# Designing a minibinder for an AbiEii/AbiGii nucleotidyl transferase

The target is a bacterial nucleotidyl transferase of the AbiEii/AbiGii toxin family.

Target sequence: MAKRQLTPEFREFLACLNRAGVEYLLVGGYAVNHYGYHRFTEDIDFWIAVSDDNFDRLLAAIRDFFGEDLAGLDKKFLQNNESLFLGGVPNKIEVFKHASGLEFSQAYPRRVETTIDGEPVKMICLTDLKTNKRASGRNKDLADLDNLP

Starting binder: MSLEDKLLQALARPDLNEAVRLAEEILKENPNDRIAKRVLKFKEGGLVFFDLEKLKAIIYYGKRPGGKPKKVDEVEDEEGNRFELYEFEDASSQ

Computed backbone of the complex, before any changes:
């Protein structure tokens, strides 16, 4: 039996994003693992397009995930906030608007479409992942960069 | 820095494990501390922590909440950072 990469909760959220047609890129530790540097990661990171239409799609995905509207989490909230974190201990889902060193409109057409645990995923390409890690410059980012092909 | 400020910073980071540890520590000395009590209730229906200065929202939950969040607090730390807290109402408690 193949090793599971996604928790059931992470897989469910990813499925919600896909069903709603959200424009997102999977980045961070899961992308690093995809490109061959297999290291522990607790969080799942989604970089999203900044547009009113994509915010509507994201809200639909979040409603699907929680089973109900979360009053107060609306388009104005998404317009005014850089990031949203969902989850309990120890794992969290991160959704955010800006990735250091990159523009979403340019990175998205370069995306890699693949699967993780049988779930479709839109993933940052390797070149852009390296650009992001270099621009971020934290010790963990530079360690990731050193270990990517 | 006060324990409550440390708690707010842990929530904003986010670091829920540290936030829970700090909330428990606070309650040992002040059993009626509002913020610490709200932090520990996340397991019942979730807690939205909103950092107004950094424009960051964090939804903590033990089980996935399904109800409407209701604003229950506003706090300011020693540095002037402002936060809002929301709790989810359990529909079954109606």
């Amino acid at each position: 039996m193949a090793k599971r990469q996604l928790t059931p909760e992470f897989r469910e959220f990813l499925a919600c994003l896909n069903r709603a047609g959200v424009e997102y890129l999977l980045v961070g530790g899961y992308a690093v693992n995809h490109y061959g540097y297999h290291r522990f990661t607790e969080d799942i990171d989604f970089w999203i397009a900044v547009s009113d239409d994509n915010f509507d799609r994201l809200l639909a995905a979040i409603r699907d995930f929680f089973g109900e509207d979360l009053a107060g989490l609306d388009k104005k909230f998404l317009q005014n906030n850089e990031s949203l974190f969902l989850g309990g201990v120890p794992n969290k889902i991160e959704v955010f608007k800006h990735a250091s060193g990159l523009e979403f409109s340019q990175a998205y057409p370069r995306r890699v479409e693949t699967t993780i645990d049988g779930e479709p995923v839109k993933m940052i390409c390797l070149t852009d992942l390296k650009t992001n890690k270099r621009a971020s410059g934290r010790n963990k980012d530079l360690a990731d960069l050193d270990n990517l092909p | 820095m006060s324990l409550e400020d440390k708690l707010l910073q842990a929530l904003a980071r986010p670091d829920l494990n540290e936030a829970v540890r700090l909330a428990e520590e606070i309650l040992k000395e002040n059993p009626n501390d509002r913020i610490a009590k709200r932090v520990l209730k996340f397991k019942e229906g979730g807690l939205v922590f909103f950092d107004l200065e950094k424009l960051k929202a964090i939804i903590y939950y033990g089980k996935r909440p399904g109800g409407k969040p209701k604003k229950v607090d506003e706090v300011e730390d020693e540095e002037g950072n402002r936060f809002e807290l929301y709790e989810f109402e359990d529909a079954s408690s109606q």

All structures and binding outcomes here are computed predictions, with no measured affinities behind them.

## 1. F50Y + Y61W

In the binder, strand residue F50 rests against target F77. Loop residue Y61 hydrogen-bonds to target E9 and the G87 backbone and touches F66 and L86.

The prediction flags an affinity loss, so the starting design remains the current lead. The mutant has no reliable docked position. Both substitutions enlarge an aromatic side chain, so either may crowd the interface.

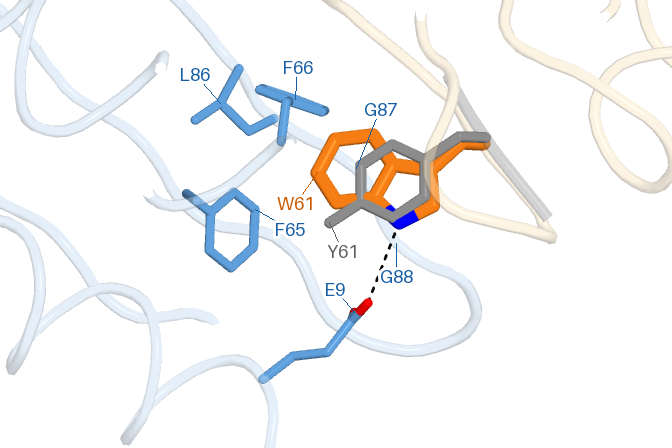
Y61W near target E9, F66 and L86, with the old side chain gray, the new one orange and target residues blue. Only one of the repeated predictions is pictured each time, with dashes for its possible hydrogen bonds; the text counts only contacts that most of the models share.

## 2. I58L + P65T

Binder I58, in a strand, lies against target F85, while loop residue P65 touches target F66.

Predicted binding is sharply down against the current lead, and no dependable pose emerges. Leucine favors strands less than isoleucine does, and threonine lacks proline's rigidity, so either could loosen the binding surface.

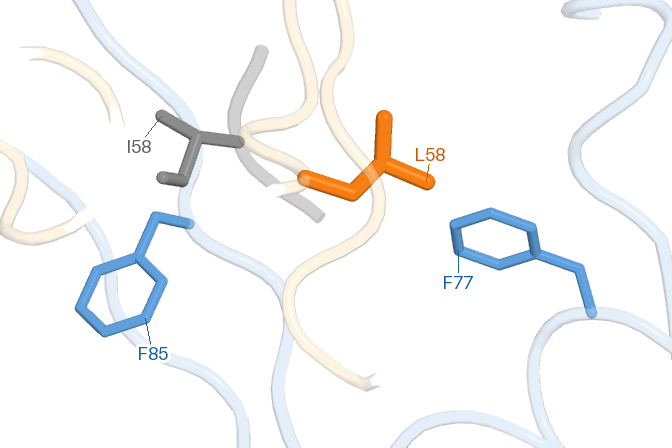
I58L overlaid on the earlier pose, beside target F77 and F85.

## 3. A57S + R64M

Binder A57 pairs its backbone with target strand residues S83 and F85 and touches F77. Loop residue R64 forms a salt bridge with target E12, hydrogen-bonds to the F65 backbone and leans on F65 and F66.

With these substitutions, binding is expected to weaken greatly. The complex cannot be modelled with confidence. Methionine cannot form the salt bridge, and serine brings a hydroxyl to a nonpolar contact; either may be costly.

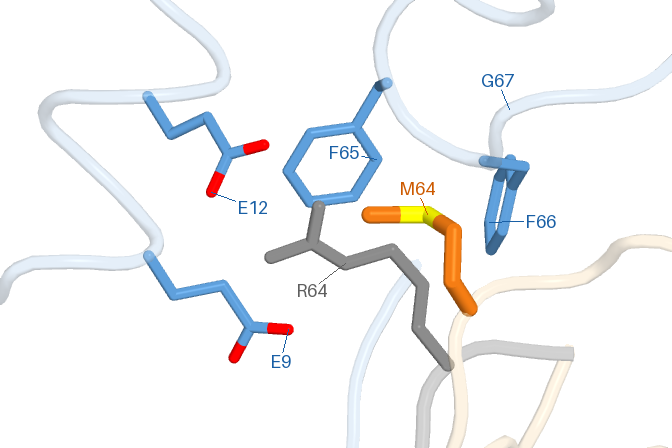
R64M overlaid on the earlier pose, near target E12, F65 and F66.

## 4. L55E + G66S

Binder strand residue L55 touches target N81 and shares a backbone hydrogen bond with E82. Binder G66, in a loop, makes no lasting contact.

This mutant gains predicted affinity and becomes the current lead. E55 only grazes target residues N80 to S83, and S66 brushes target E68. Binder R64 adds a salt bridge to target E9 and binder G67 hydrogen-bonds to target E68, while binder P69 leaves target L70. The benefit may come from a repositioned loop, since the new side chains touch so little.

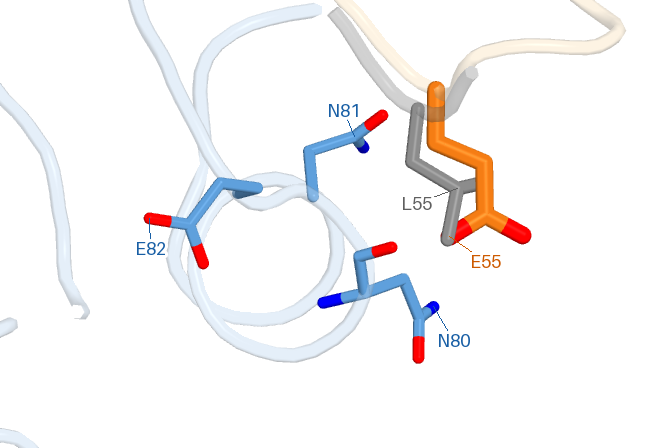
L55E beside target N80, N81 and E82.

## 5. E55S + Y61F

Binder E55 skims the target around N81, while Y61 hydrogen-bonds to target E9 and lies against F66 and L86.

According to the prediction, the mutant is far worse at holding the target, with no well-defined pose. Phenylalanine keeps the ring but lacks the hydroxyl, suggesting that the bond to E9 matters, although E55S could also contribute.

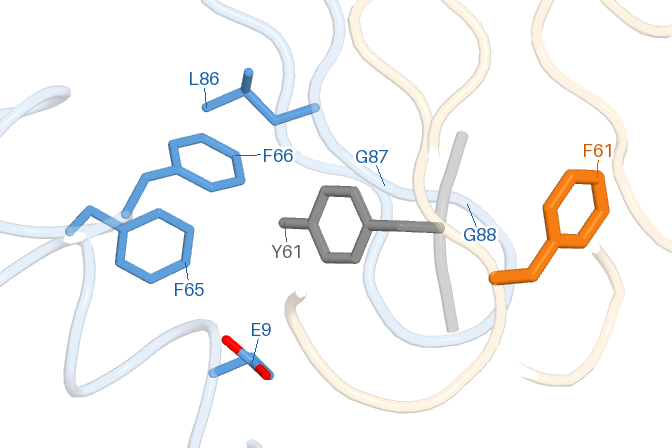
Y61F near target E9, F66 and L86.

## 6. G45Q + P69M

Binder G45 lies in a helix without lasting target contact. P69, in a strand, touches target A71.

The modelled mutant engages the target much more strongly and becomes the current lead. M69 forms a backbone hydrogen bond with target A71 and reaches G72 and F77. Binder G67 also bonds to the A71 backbone, though binder R64 loses its bridge to target E9.

Replacing proline frees a backbone NH, and methionine adds nonpolar reach, which plausibly explains the gain. Q45 makes no steady contact but may stabilize its helix.

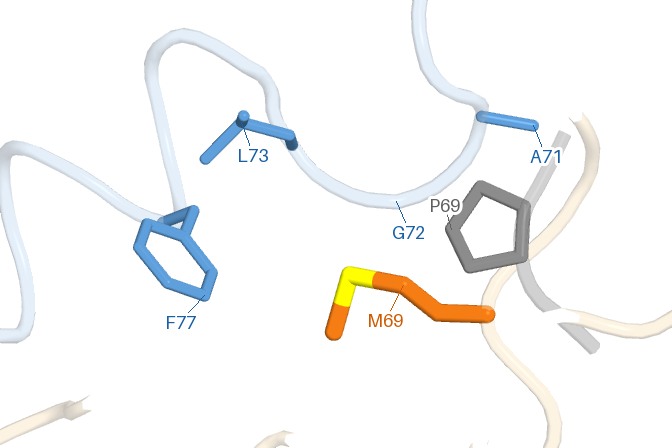
P69M beside target A71, G72, L73 and F77.

## 7. K56N + Y61I

Binder strand residue K56 lies along target F85. Y61 bridges target E9 and the nonpolar patch at F66 and L86.

A large affinity loss is predicted, and the binder's placement becomes uncertain. Isoleucine offers neither ring nor hydroxyl, while asparagine may be too short and polar to cover F85.

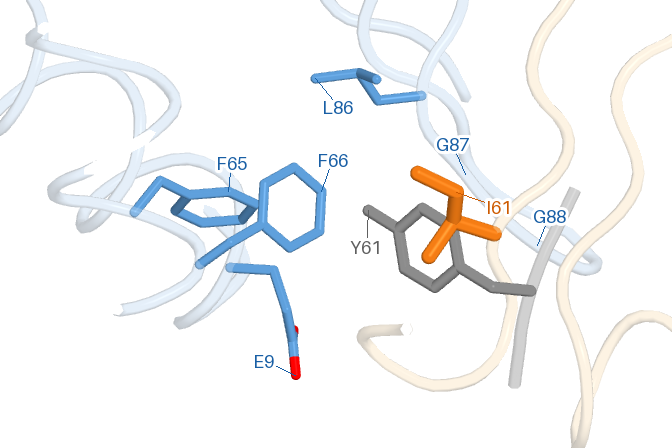
Y61I near target E9, F66 and L86.

## 8. R64S + F88M

Binder R64 holds target E12, F65 and F66, and binder strand residue F88 touches target L70.

Computed binding falls far below that of the current lead, with no trustworthy pose. Serine lacks arginine's charge and reach, and flexible methionine may cover L70 less well than a ring does.

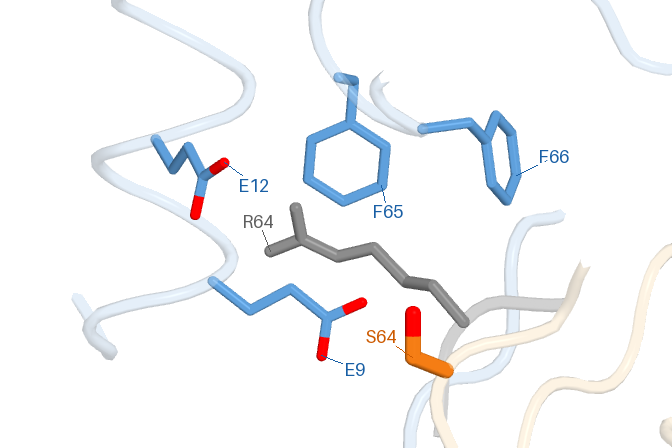
R64S overlaid on the earlier pose, near target E12, F65 and F66.

## 9. E55S + Y61N

In the current lead, E55 touches target N81 and pairs with the backbone of E82 and S83. Binder Y61 retains its contacts with target E9, F66 and L86.

If both are replaced, binding is predicted to weaken markedly. No convincing complex forms in the model. Asparagine can hydrogen-bond but is probably too small to span tyrosine's site. As in mutant 5, the accompanying E55S prevents a clean attribution.

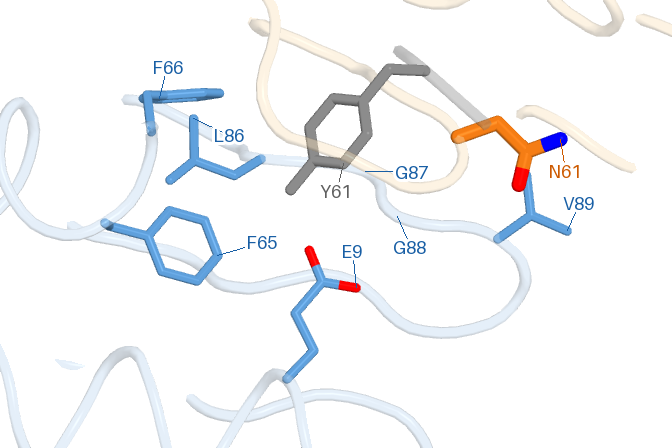
Y61N overlaid on the earlier pose, near target E9, F66 and L86.

## 10. P14G + M69A

Binder loop residue P14 touches target F85 and K92. M69 bonds to the target A71 backbone and contacts G72 and F77.

The mutant loses much of its predicted affinity. G14 merely brushes target K92, and A69 scarcely reaches target A71. Both substitutions remove nonpolar surface. Alanine retains a backbone NH, so that group alone seems insufficient to hold the contact.

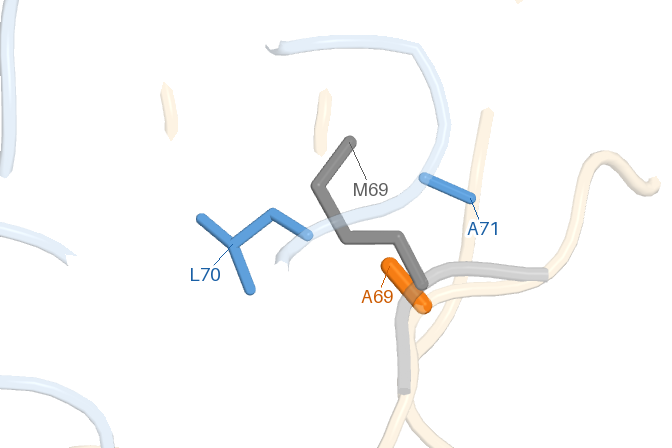
M69A near target L70 and A71, with the earlier binder overlaid on the new pose.

## 11. F42V + F50T

Binder helix residue F42 touches target V89, and strand residue F50 meets target F77.

The prediction makes this mutant better at holding the target, and it becomes the current lead. V42 loses steady contact, but T50 still touches target F77. Binder E55, A57 and I59 gain contacts with target E82, N81 and F66, respectively. Smaller side chains may let the paired strands settle closer, consistent with the loss when bulkier Y50 was tried.

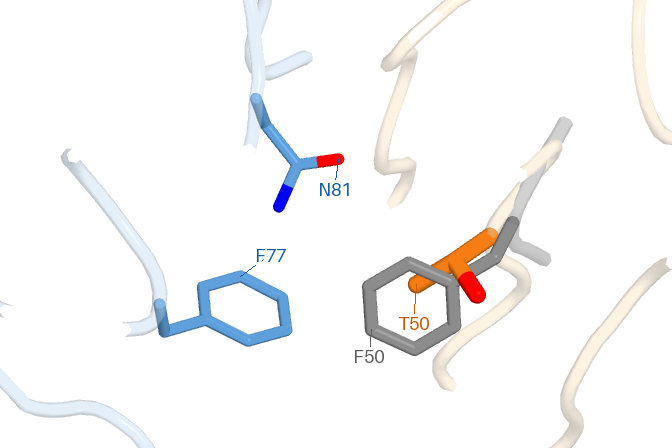
F50T beside target F77 and N81.

## 12. A57E + I59M

Both binder residues pair their backbones with the target strand. A57 also touches target F77 and N81, while I59 nestles among F66, L73, L84 and L86.

The predicted result is a severe affinity loss, without a credible pose. Glutamate may be too large and polar for position 57, and methionine may fit the hydrophobic cluster less well than branched isoleucine.

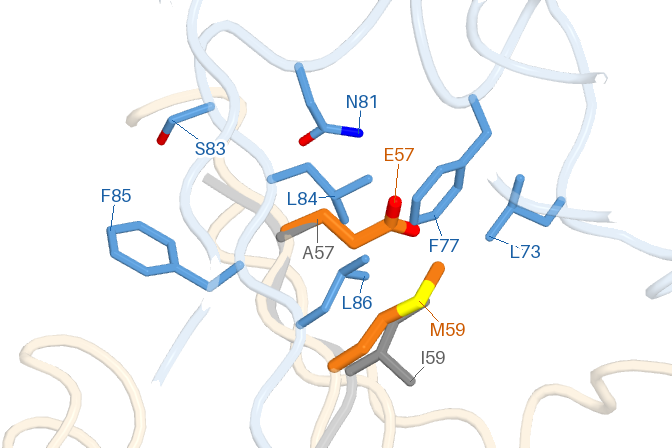
A57E + I59M overlaid on the earlier pose, near target L73, F77, L84 and L86.

## 13. K56G + S66L

Binder K56 covers target F85, while S66 lightly touches target E68 and L70.

Modelled binding is far down against the current lead, and the docking is unreliable. Glycine removes the side chain on F85 and may destabilize the strand. Leucine could also crowd the loop.

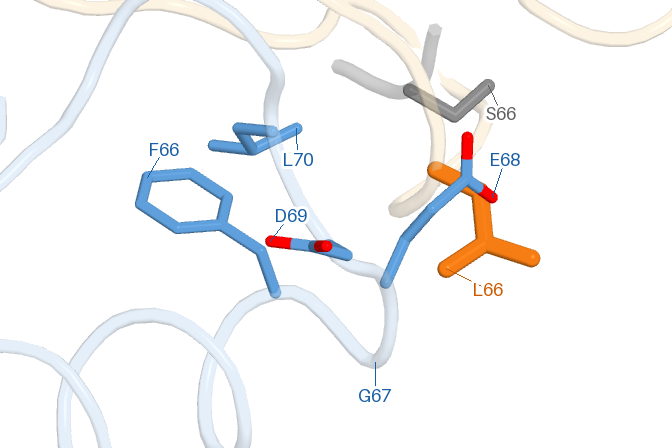
S66L overlaid on the earlier pose, near target E68, D69 and L70.

## 14. M69H + A91R

Binder M69 bonds to the target A71 backbone and touches G72, L73 and F77. Binder A91, in a loop, has no lasting contact.

Introducing this pair is expected to weaken binding greatly. H69 still bonds to target A71 and touches G72 and L73, but both it and binder T50 lose target F77. Binder R91 forms a salt bridge with target E68, and binder S66 gains contact there. These additions apparently cannot offset the lost nonpolar packing.

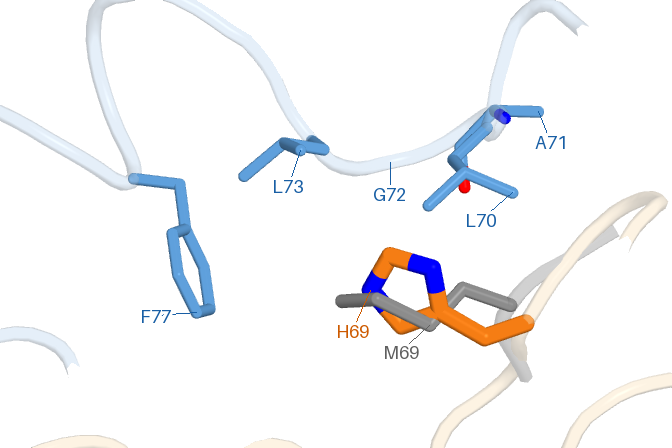
M69H beside target A71, G72, L73 and F77.

## 15. R64K + P65G

Binder R64 engages target E12, F65 and F66, with P65 also resting on F66.

The mutant loses predicted affinity. Neither new residue keeps a steady contact, and binder M69 loses its backbone bond to target A71. Positive charge alone seems insufficient: the loop may need arginine's hydrogen-bonding geometry, proline's stiffness or both.

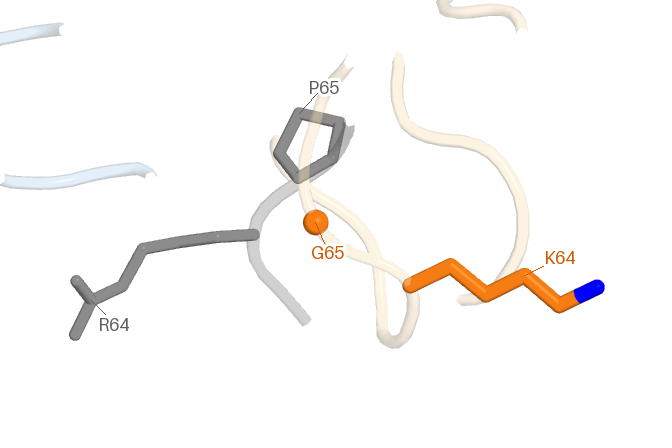
R64K + P65G, with the earlier binder overlaid on the new pose.

## 16. R64M + M69H

Binder R64 ties the loop to target E12, F65 and F66, while M69 spans target A71 to L73 and reaches F77.

According to the prediction, this mutant holds the target far less well. M64 retains only target F66. H69 bonds to target A71 and touches G72 but misses L73 and F77. Binder T50, E55 and A57 also lose contact with target F77, E82 and N81, respectively. Both H69 mutants thus lose F77, suggesting that histidine replaces methionine poorly here.

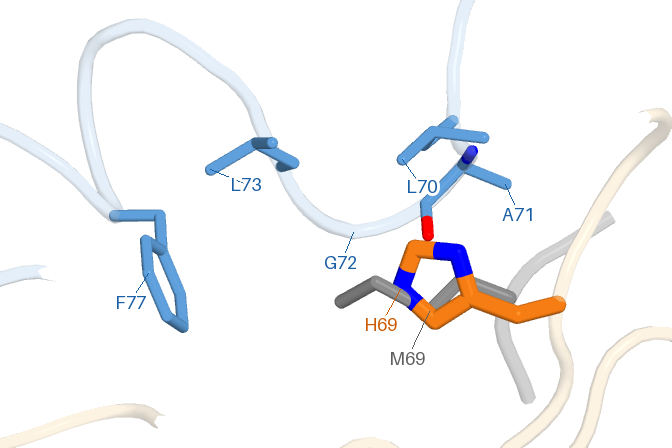
M69H beside target A71, G72, L73 and F77.

## The final design

Mutant 11 is the best overall, carrying F42V + G45Q + F50T + L55E + G66S + P69M. Its interface is modelled with confidence, and its predicted binding is far better than the starting design's.

Final binder: MSLEDKLLQALARPDLNEAVRLAEEILKENPNDRIAKRVLKVKEQGLVFTDLEKEKAIIYYGKRPSGKMKKVDEVEDEEGNRFELYEFEDASSQ

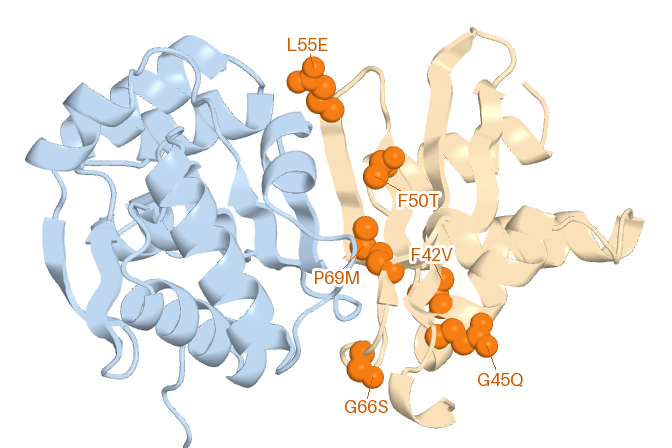
The final complex, with the target pale blue, the binder pale orange and the substituted side chains as orange spheres.

## What this target wants

Because substitutions came in pairs, preferences at single positions are inferences. The predictions favor a binder strand, residues 55 to 59, paired with the target backbone from E82 to G87. Small A57 suits the space beside target F77, K56 and I58 cover target F85, and branched I59 fills the hydrophobic cluster around target L84 and L86.

In the following binder loop, they favor tyrosine at 61 for target E9, F66 and L86, arginine at 64 for target E12 and F65, and proline at 65 against target F66. Binder position 69 appears to need both a free backbone NH for target A71 and a long nonpolar side chain reaching F77. Binder P14 and F88 add peripheral contacts, while positions 42 and 50 accept smaller residues.

The predictions argue against replacing binder Y61 or R64, even conservatively, and against polar residues at 57, shortened side chains at 56, or alanine or histidine at 69. A new peripheral salt bridge is unlikely to repay lost packing on target F77.